The target is an HPt domain-containing protein from Campylobacterota.

Target sequence: MKKIIRETEAIAYEHLKAFGFPEEQITPLVDRAKKDLQANLTKLEILLHEDTISIDEINNVLHALKGLLFNLGNHALAEKLNEIRSHLESDVALKEISQILFDET

Starting nanobody, numbered sequentially along the chain: QVQLQESGGGLVQAGGSLRLSCAASGSLDDDYLAGWYRQAPGKLRELVAAILAAEMPFYADSVKGRFTISRDNAKNTVYLQMNSLKAEDTAVYYCNAAASLGGKAGSYWGQGTQVTVSS

Folding the sequences together gives this model.
């Protein structure tokens, strides 16, 4: 399981509880958001391995990931993704994205 | 610096309607978690409604079916449509947003708008 999903799940319940959600509504929200995180990470992996890399499609997926991460309280990673979006045309940005995707520690 | 400004409060008869707005004065980068809270004198502040990015809205049981939360991202504004108002809805209403501004995460509160429902 990707580190970003594991870390985000670990903080999401307390984040939403502190925002005021009743606990019975938090579990369905987190489960849905985890599925969306997994789907967007898979899409990003595919885009990064295409013969011709589409910066626009990568940016759209990063935008979706950022929103999900903010909702679940992983603000640090959401900010990092948004910073990466600001220089997506560089080789450095693509390497940073790959490091995030493949980090399973 | 982001400031949230609530508007649309006032005095209304029971059974009436009000629409609250929460406008951000700064640029918010993306979808964000937003909520409306209310606090009556001598009571704890309670979450009334929330909206997640691309997620379904949440409502407290006491307002379900009467209140509707929505968002206009082009205007950086969150709305609370309040219908069938009751005296127990009387409170100061606050908006809160958990959002990114200039790539930095933050939690922001408005100063509140008074809603008074007379019988």
């Amino acid at each position: 399981m990707k580190k970003i999903i594991r870390e985000t799940e670990a903080i999401a319940y307390e984040h939403l509880k502190a925002f005021g959600f009743p606990e019975e509504q938090i579990t369905p929200l987190v489960d849905r958001a985890k599925k969306d995180l997994q789907a967007n990470l898979t899409k990003l992996e595919i885009l990064l391995h295409e013969d011709t890399i589409s910066i626009d499609e990568i940016n759209n997926v990063l935008h979706a990931l950022k929103g999900l991460l903010f909702n679940l309280g992983n603000h640090a990673l959401a900010e990092k993704l948004n910073e990466i979006r600001s220089h997506l045309e560089s080789d450095v940005a693509l390497k940073e994205i790959s490091q995030i995707l493949f980090d399973e520690t | 610096q982001v400031q949230l400004q609530e508007s649309g409060g006032g005095l209304v008869q029971a059974g009436g309607s009000l629409r609250l707005s929460c406008a951000a004065s700064g640029s918010l980068d993306d979808d964000y978690l937003a909520g409306w809270y209310r606090q009556a004198p001598g009571k704890l502040r309670e979450l009334v409604a929330a909206i997640l990015a691309a997620e379904m809205p949440f409502y407290a049981d006491s307002v379900k079916g009467r209140f509707t939360i929505s968002r206009d991202n082009a205007k950086n504004t969150v709305y609370l449509q309040m219908n069938s108002l009751k005296a127990e809805d009387t409170a100061v209403y606050y908006c809160n947003a958990a959002a990114s501004l200039g790539g930095k995460a933050g939690s922001y509160w408005g100063q509140g708008t008074q809603v008074t429902v007379s019988s």

All structures and outcomes are computed, with each effect judged from a modelled interface and nothing measured in a lab.

What does the swap L52S do to the starting nanobody? Binder L52, in the CDR2 loop, rests against target L29 and N71.

Prediction: Predicted binding is weaker, and the design has no reliable pose from which to read contacts. Serine is probably too small and polar to replace leucine against target L29. The starting sequence remains the template, the best design so far and the basis for the next swap.

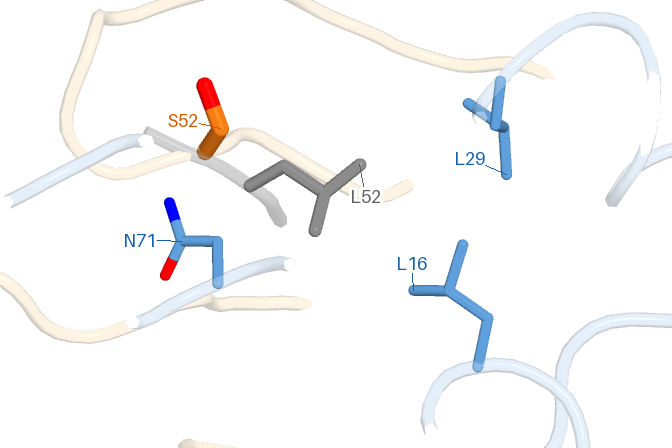
L52S near target L16, L29 and N71, with the old side chain gray, the new one orange and target residues blue. These views use one predicted model apiece and draw its polar contacts as dashes; only those that persist from model to model count as bonds in the text.

How does A105D compare with the template? Binder A105, in CDR3, lies against target F70 and H75.

Prediction: It ranks about level and is not kept. The aspartate hydrogen-bonds to target H75 in place of alanine's packing, which may be an even trade.

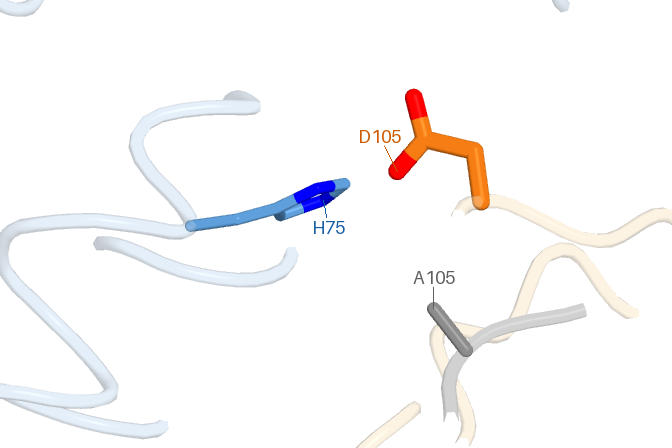
A105D beside target H75, with the old binder laid onto the new pose.

What follows from D29Y? Binder D29, in CDR1, forms a salt bridge with target K66.

Prediction: Predicted affinity holds steady, and the template stands. Tyrosine gives up the charge pair and leans on target F70, so aromatic contact may make up for the loss, or the bridge may contribute little.

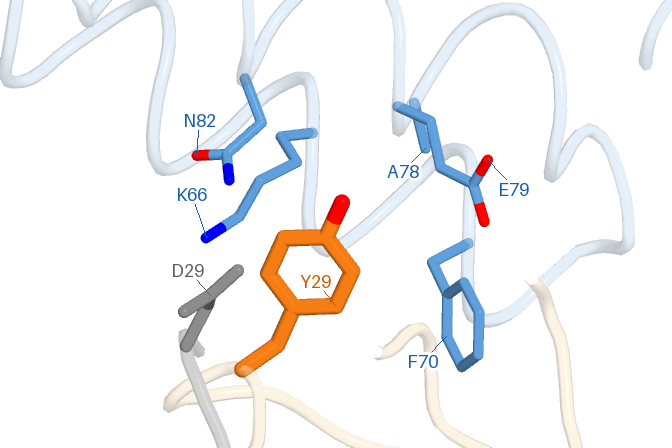
D29Y with target K66, F70 and E79.

What happens with D30Y? Binder D30, also in CDR1, hydrogen-bonds to target H63.

Prediction: The design ranks about the same, so aspartate stays. Tyrosine finds no lasting partner on the target, which suggests that this hydrogen bond is dispensable.

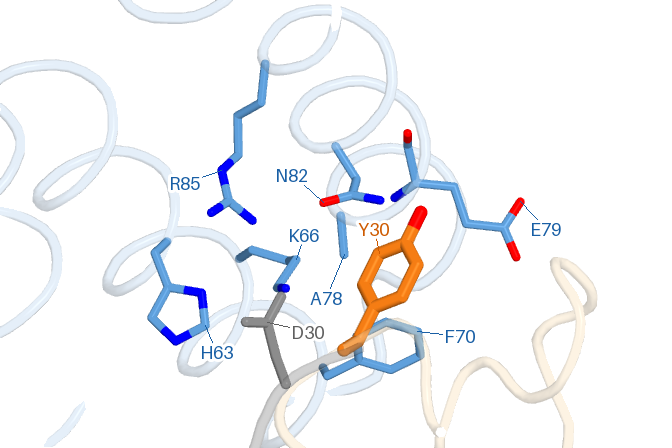
D30Y with target residues including H63, K66 and F70.

How does the complex respond to M56W? Binder M56, in CDR2, only grazes target R32.

Prediction: Predicted binding is essentially unchanged, and the swap is set aside. Tryptophan settles against target R32 and A33. The contacts do not explain why this added packing brings no gain.

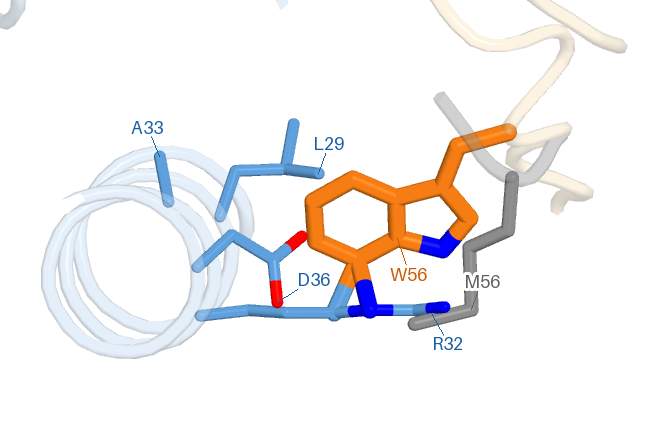
M56W with target L29, R32, A33 and D36, the old binder laid onto the new pose.

What is the effect of L52Q? Glutamine replaces the CDR2 leucine that contacts target L29 and N71.

Prediction: The swap is predicted to destabilize the complex and is dropped. No dependable pose emerges. Glutamine is much nearer leucine's size than serine is, so the likely problem with both is polarity beside target L29.

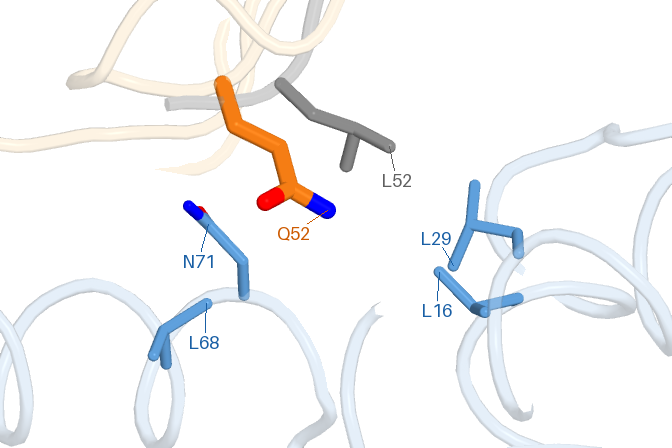
L52Q among target L16, L29, L68 and N71.

Where does L33T rank? Binder L33, in CDR1, sits against the rings of target F19 and F21.

Prediction: It ranks lower than the template, which keeps its leucine. The binder cannot be placed with confidence. Threonine is shorter and carries a hydroxyl, so it probably covers these nonpolar rings less well.

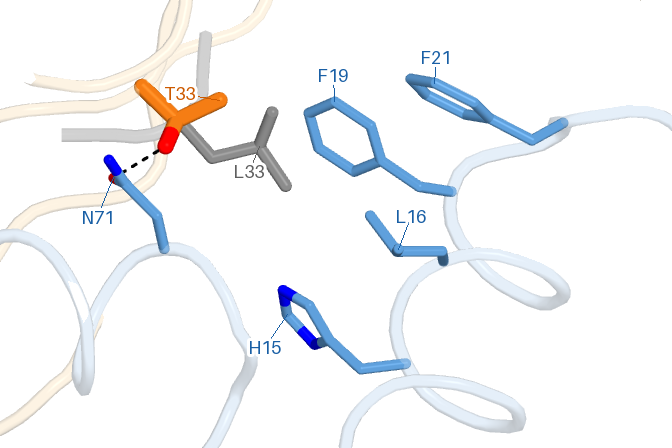
L33T with target H15, L16, F19, F21 and N71.

What does G103F change? Binder G103, in CDR3, makes only glancing contact with target E79.

Prediction: Predicted affinity hardly moves, and glycine is retained. The new ring merely brushes target F70 and H75, apparently burying too little surface to matter.

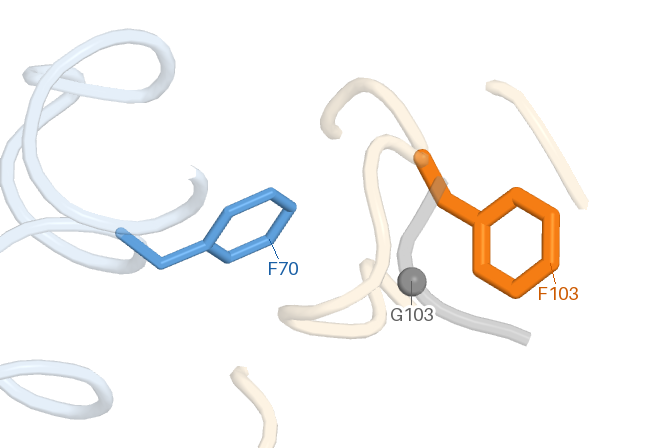
G103F near target F70, with the old binder laid onto the new pose.

How does L52M fare? Methionine takes over from the binder leucine lying against target L29 and N71.

Prediction: The design ranks alongside the template and does not replace it. Methionine preserves both contacts. Set beside the serine and glutamine results, this suggests that the position needs a sizeable hydrophobic side chain, with some freedom in its shape.

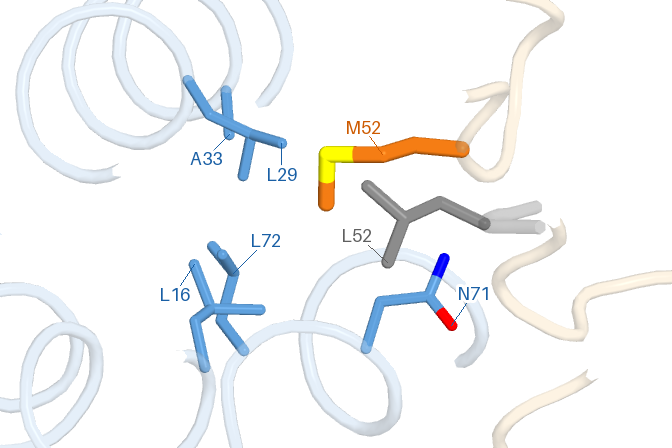
L52M among target L16, L29, A33, N71 and L72.

What comes of F58Q? Binder F58, in CDR2, nestles against target F21, P22 and Q25, where a loop runs into a helix.

Prediction: Predicted affinity falls, and the swap is discarded. There is no trustworthy pose to inspect. A flexible polar amide is probably a poor substitute for a flat face against the target's phenylalanine and proline rings.

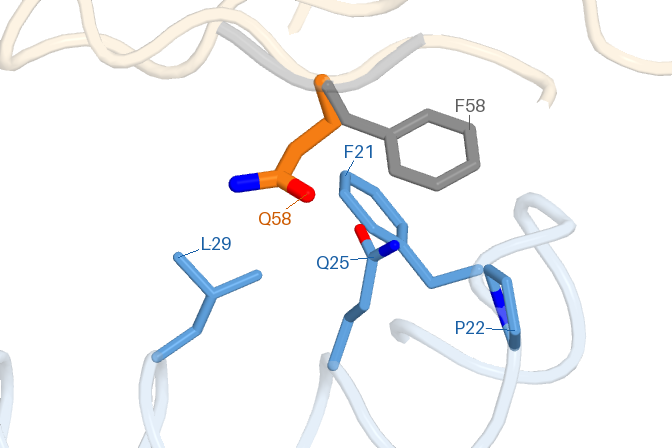
F58Q with target F21, P22, Q25 and L29, the variant laid onto the earlier design's pose.

What does D29L do? Leucine replaces the CDR1 aspartate that pairs with target K66.

Prediction: Predicted binding is about as strong as before, and the template stays. Leucine makes no consistent target contact. Since neither tyrosine nor leucine carries a clear cost, a salt bridge from this position seems unnecessary.

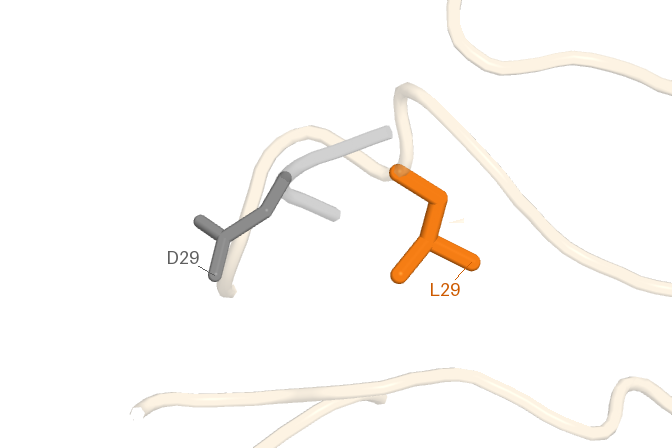
D29L with the old binder laid onto the new pose and no target residue close enough to draw.

How does F58W affect the complex? Tryptophan replaces the binder phenylalanine that meets target F21, P22 and Q25.

Prediction: The swap is predicted to stabilize the complex, and this design becomes the template. W58 keeps those partners, reaches target L29 and hydrogen-bonds to target Q25. The larger indole likely preserves the aromatic face that glutamine lacks while spreading it farther along the target helix.

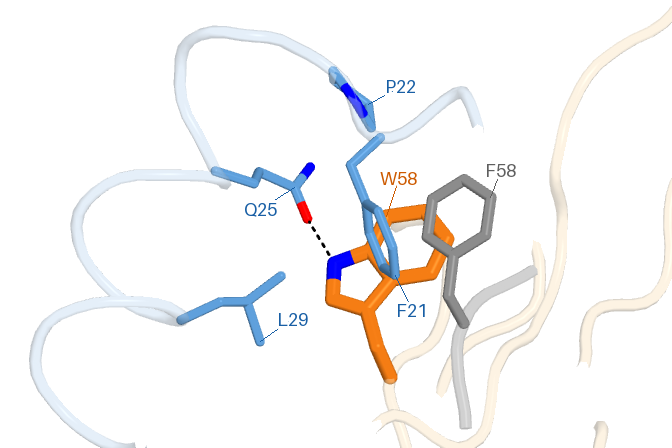
F58W against target F21, P22, Q25 and L29.

With W58 in place, what is the result of Y32I? Binder Y32, in CDR1, is only marginally in touch with target N71.

Prediction: The ranking is much the same, so tyrosine remains. Isoleucine has no persistent target contact. Elsewhere, the salt bridge to target K66 passes from binder D30 to D29, and the backbones of binder L52 and E55 lose hydrogen bonds to target N71 and R32, respectively. These polar links appear able to rearrange at little cost.

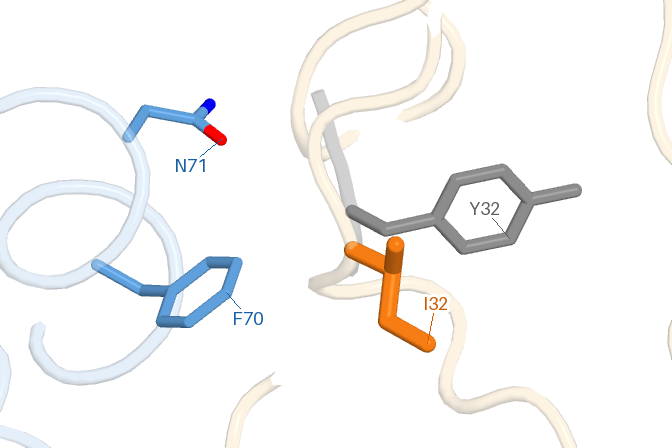
Y32I near target F70 and N71.

What does L52Q do in the template carrying W58? Here binder L52 hydrogen-bonds through its backbone to target N71.

Prediction: Predicted binding is far weaker, and leucine stays. The design yields no reliable pose. Glutamine could offer the same backbone bond, so that contact does not explain the drop. As before, the loss of a hydrophobic side chain is the likelier cause.

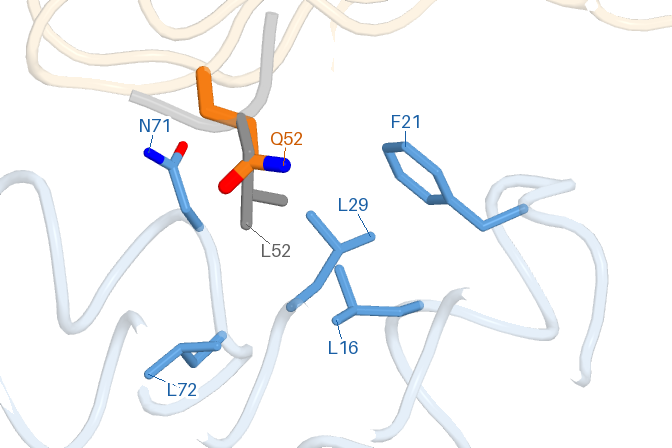
L52Q with target L16, F21, L29, N71 and L72.

How does G35S turn out? Binder G35, at the end of CDR1, just skims target F19.

Prediction: This design ranks lower and is not carried forward. Serine now presses on target F19, and new hydrogen bonds join the binder's A53 backbone to target N71 and binder S100 to target E79. However, binder D30 loses its salt bridge to target K66, while binder D31 and the L33 backbone lose hydrogen bonds to target H63 and N71, respectively. Even a small side chain here may shift how CDR1 sits.

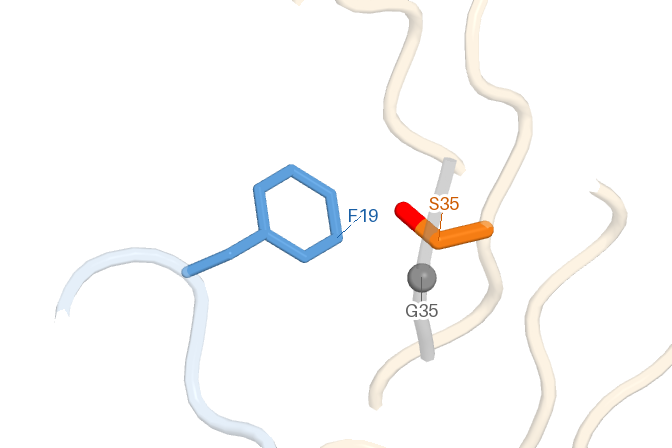
G35S beside target F19.

What happens with A98I? Binder A98, in CDR3, rests its methyl group on target F19.

Prediction: Predicted affinity rises, and I98 joins W58 in the template. Isoleucine touches both F19 and F70 of the target, and binder S100 gains a hydrogen bond to target E79. Binder L33 and L52 lose contacts with target N71, as does binder E55 with target R32. Filling the nonpolar space between the two rings plausibly outweighs those losses.

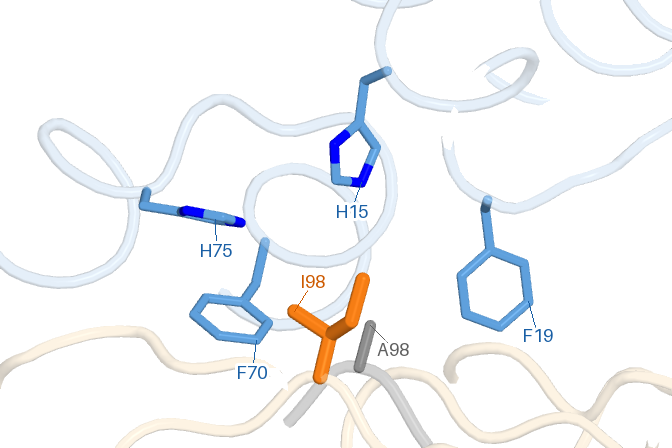
A98I among target H15, F19, F70 and H75.

Where does I98W rank against that template? Binder I98 spans target F19 and F70.

Prediction: It ranks higher and becomes the template. Tryptophan lies against target H15 and F70, no longer against F19, and hydrogen-bonds to the F70 backbone. The backbones of binder D31 and A53 also gain hydrogen bonds to target N71. The indole probably suits this site because it combines a broad packing surface with an NH donor, which isoleucine lacks.

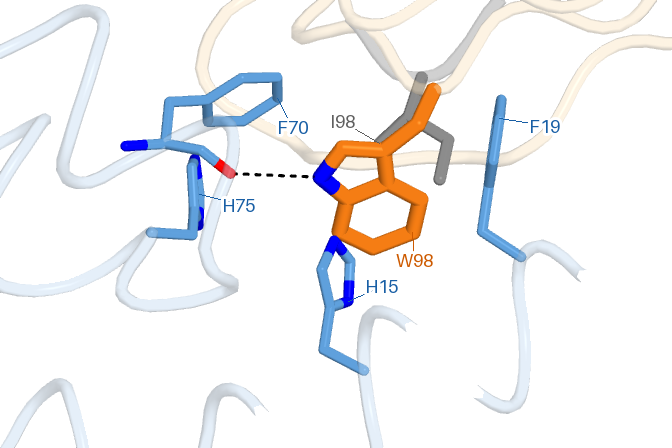
I98W among target H15, F19, F70 and H75.

The best design overall is F58W+A98W, with position 98 reached by way of isoleucine. It ranks far higher than the start, although its predicted interface is only moderately confident.

Final sequence: QVQLQESGGGLVQAGGSLRLSCAASGSLDDDYLAGWYRQAPGKLRELVAAILAAEMPWYADSVKGRFTISRDNAKNTVYLQMNSLKAEDTAVYYCNAWASLGGKAGSYWGQGTQVTVSS

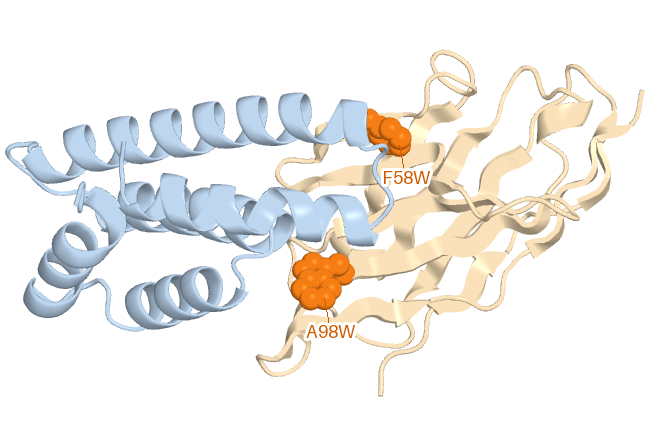
The whole final complex, with the target pale blue, the binder pale orange and side chains that differ from the start as orange spheres.

Against this target, the predictions favor large aromatic side chains at two binder positions. Tryptophan at 58 covers target F21, P22, Q25 and L29, ranking above phenylalanine, which in turn ranks above glutamine. Tryptophan at 98 meets target H15 and F70, ranking above isoleucine and alanine. They also favor hydrophobic support from leucine or methionine at binder 52 and leucine at binder 33, with glycine left at 35.

Binder Y37, L47 and A50 also contact the target's F19 to F21 stretch in the final model, and binder D31 makes polar links to target H63, K66 and N71. None of these binder residues is swapped, so their preferences remain untested.

The swaps to avoid are polar replacements at binder 33, 52 and 58, and serine at 35. Those tried at binder 29, 30, 32, 56, 103 and 105 leave predicted affinity about the same, even when they add a ring. The predictions favor extra bulk where it extends existing packing around target F21 and F70.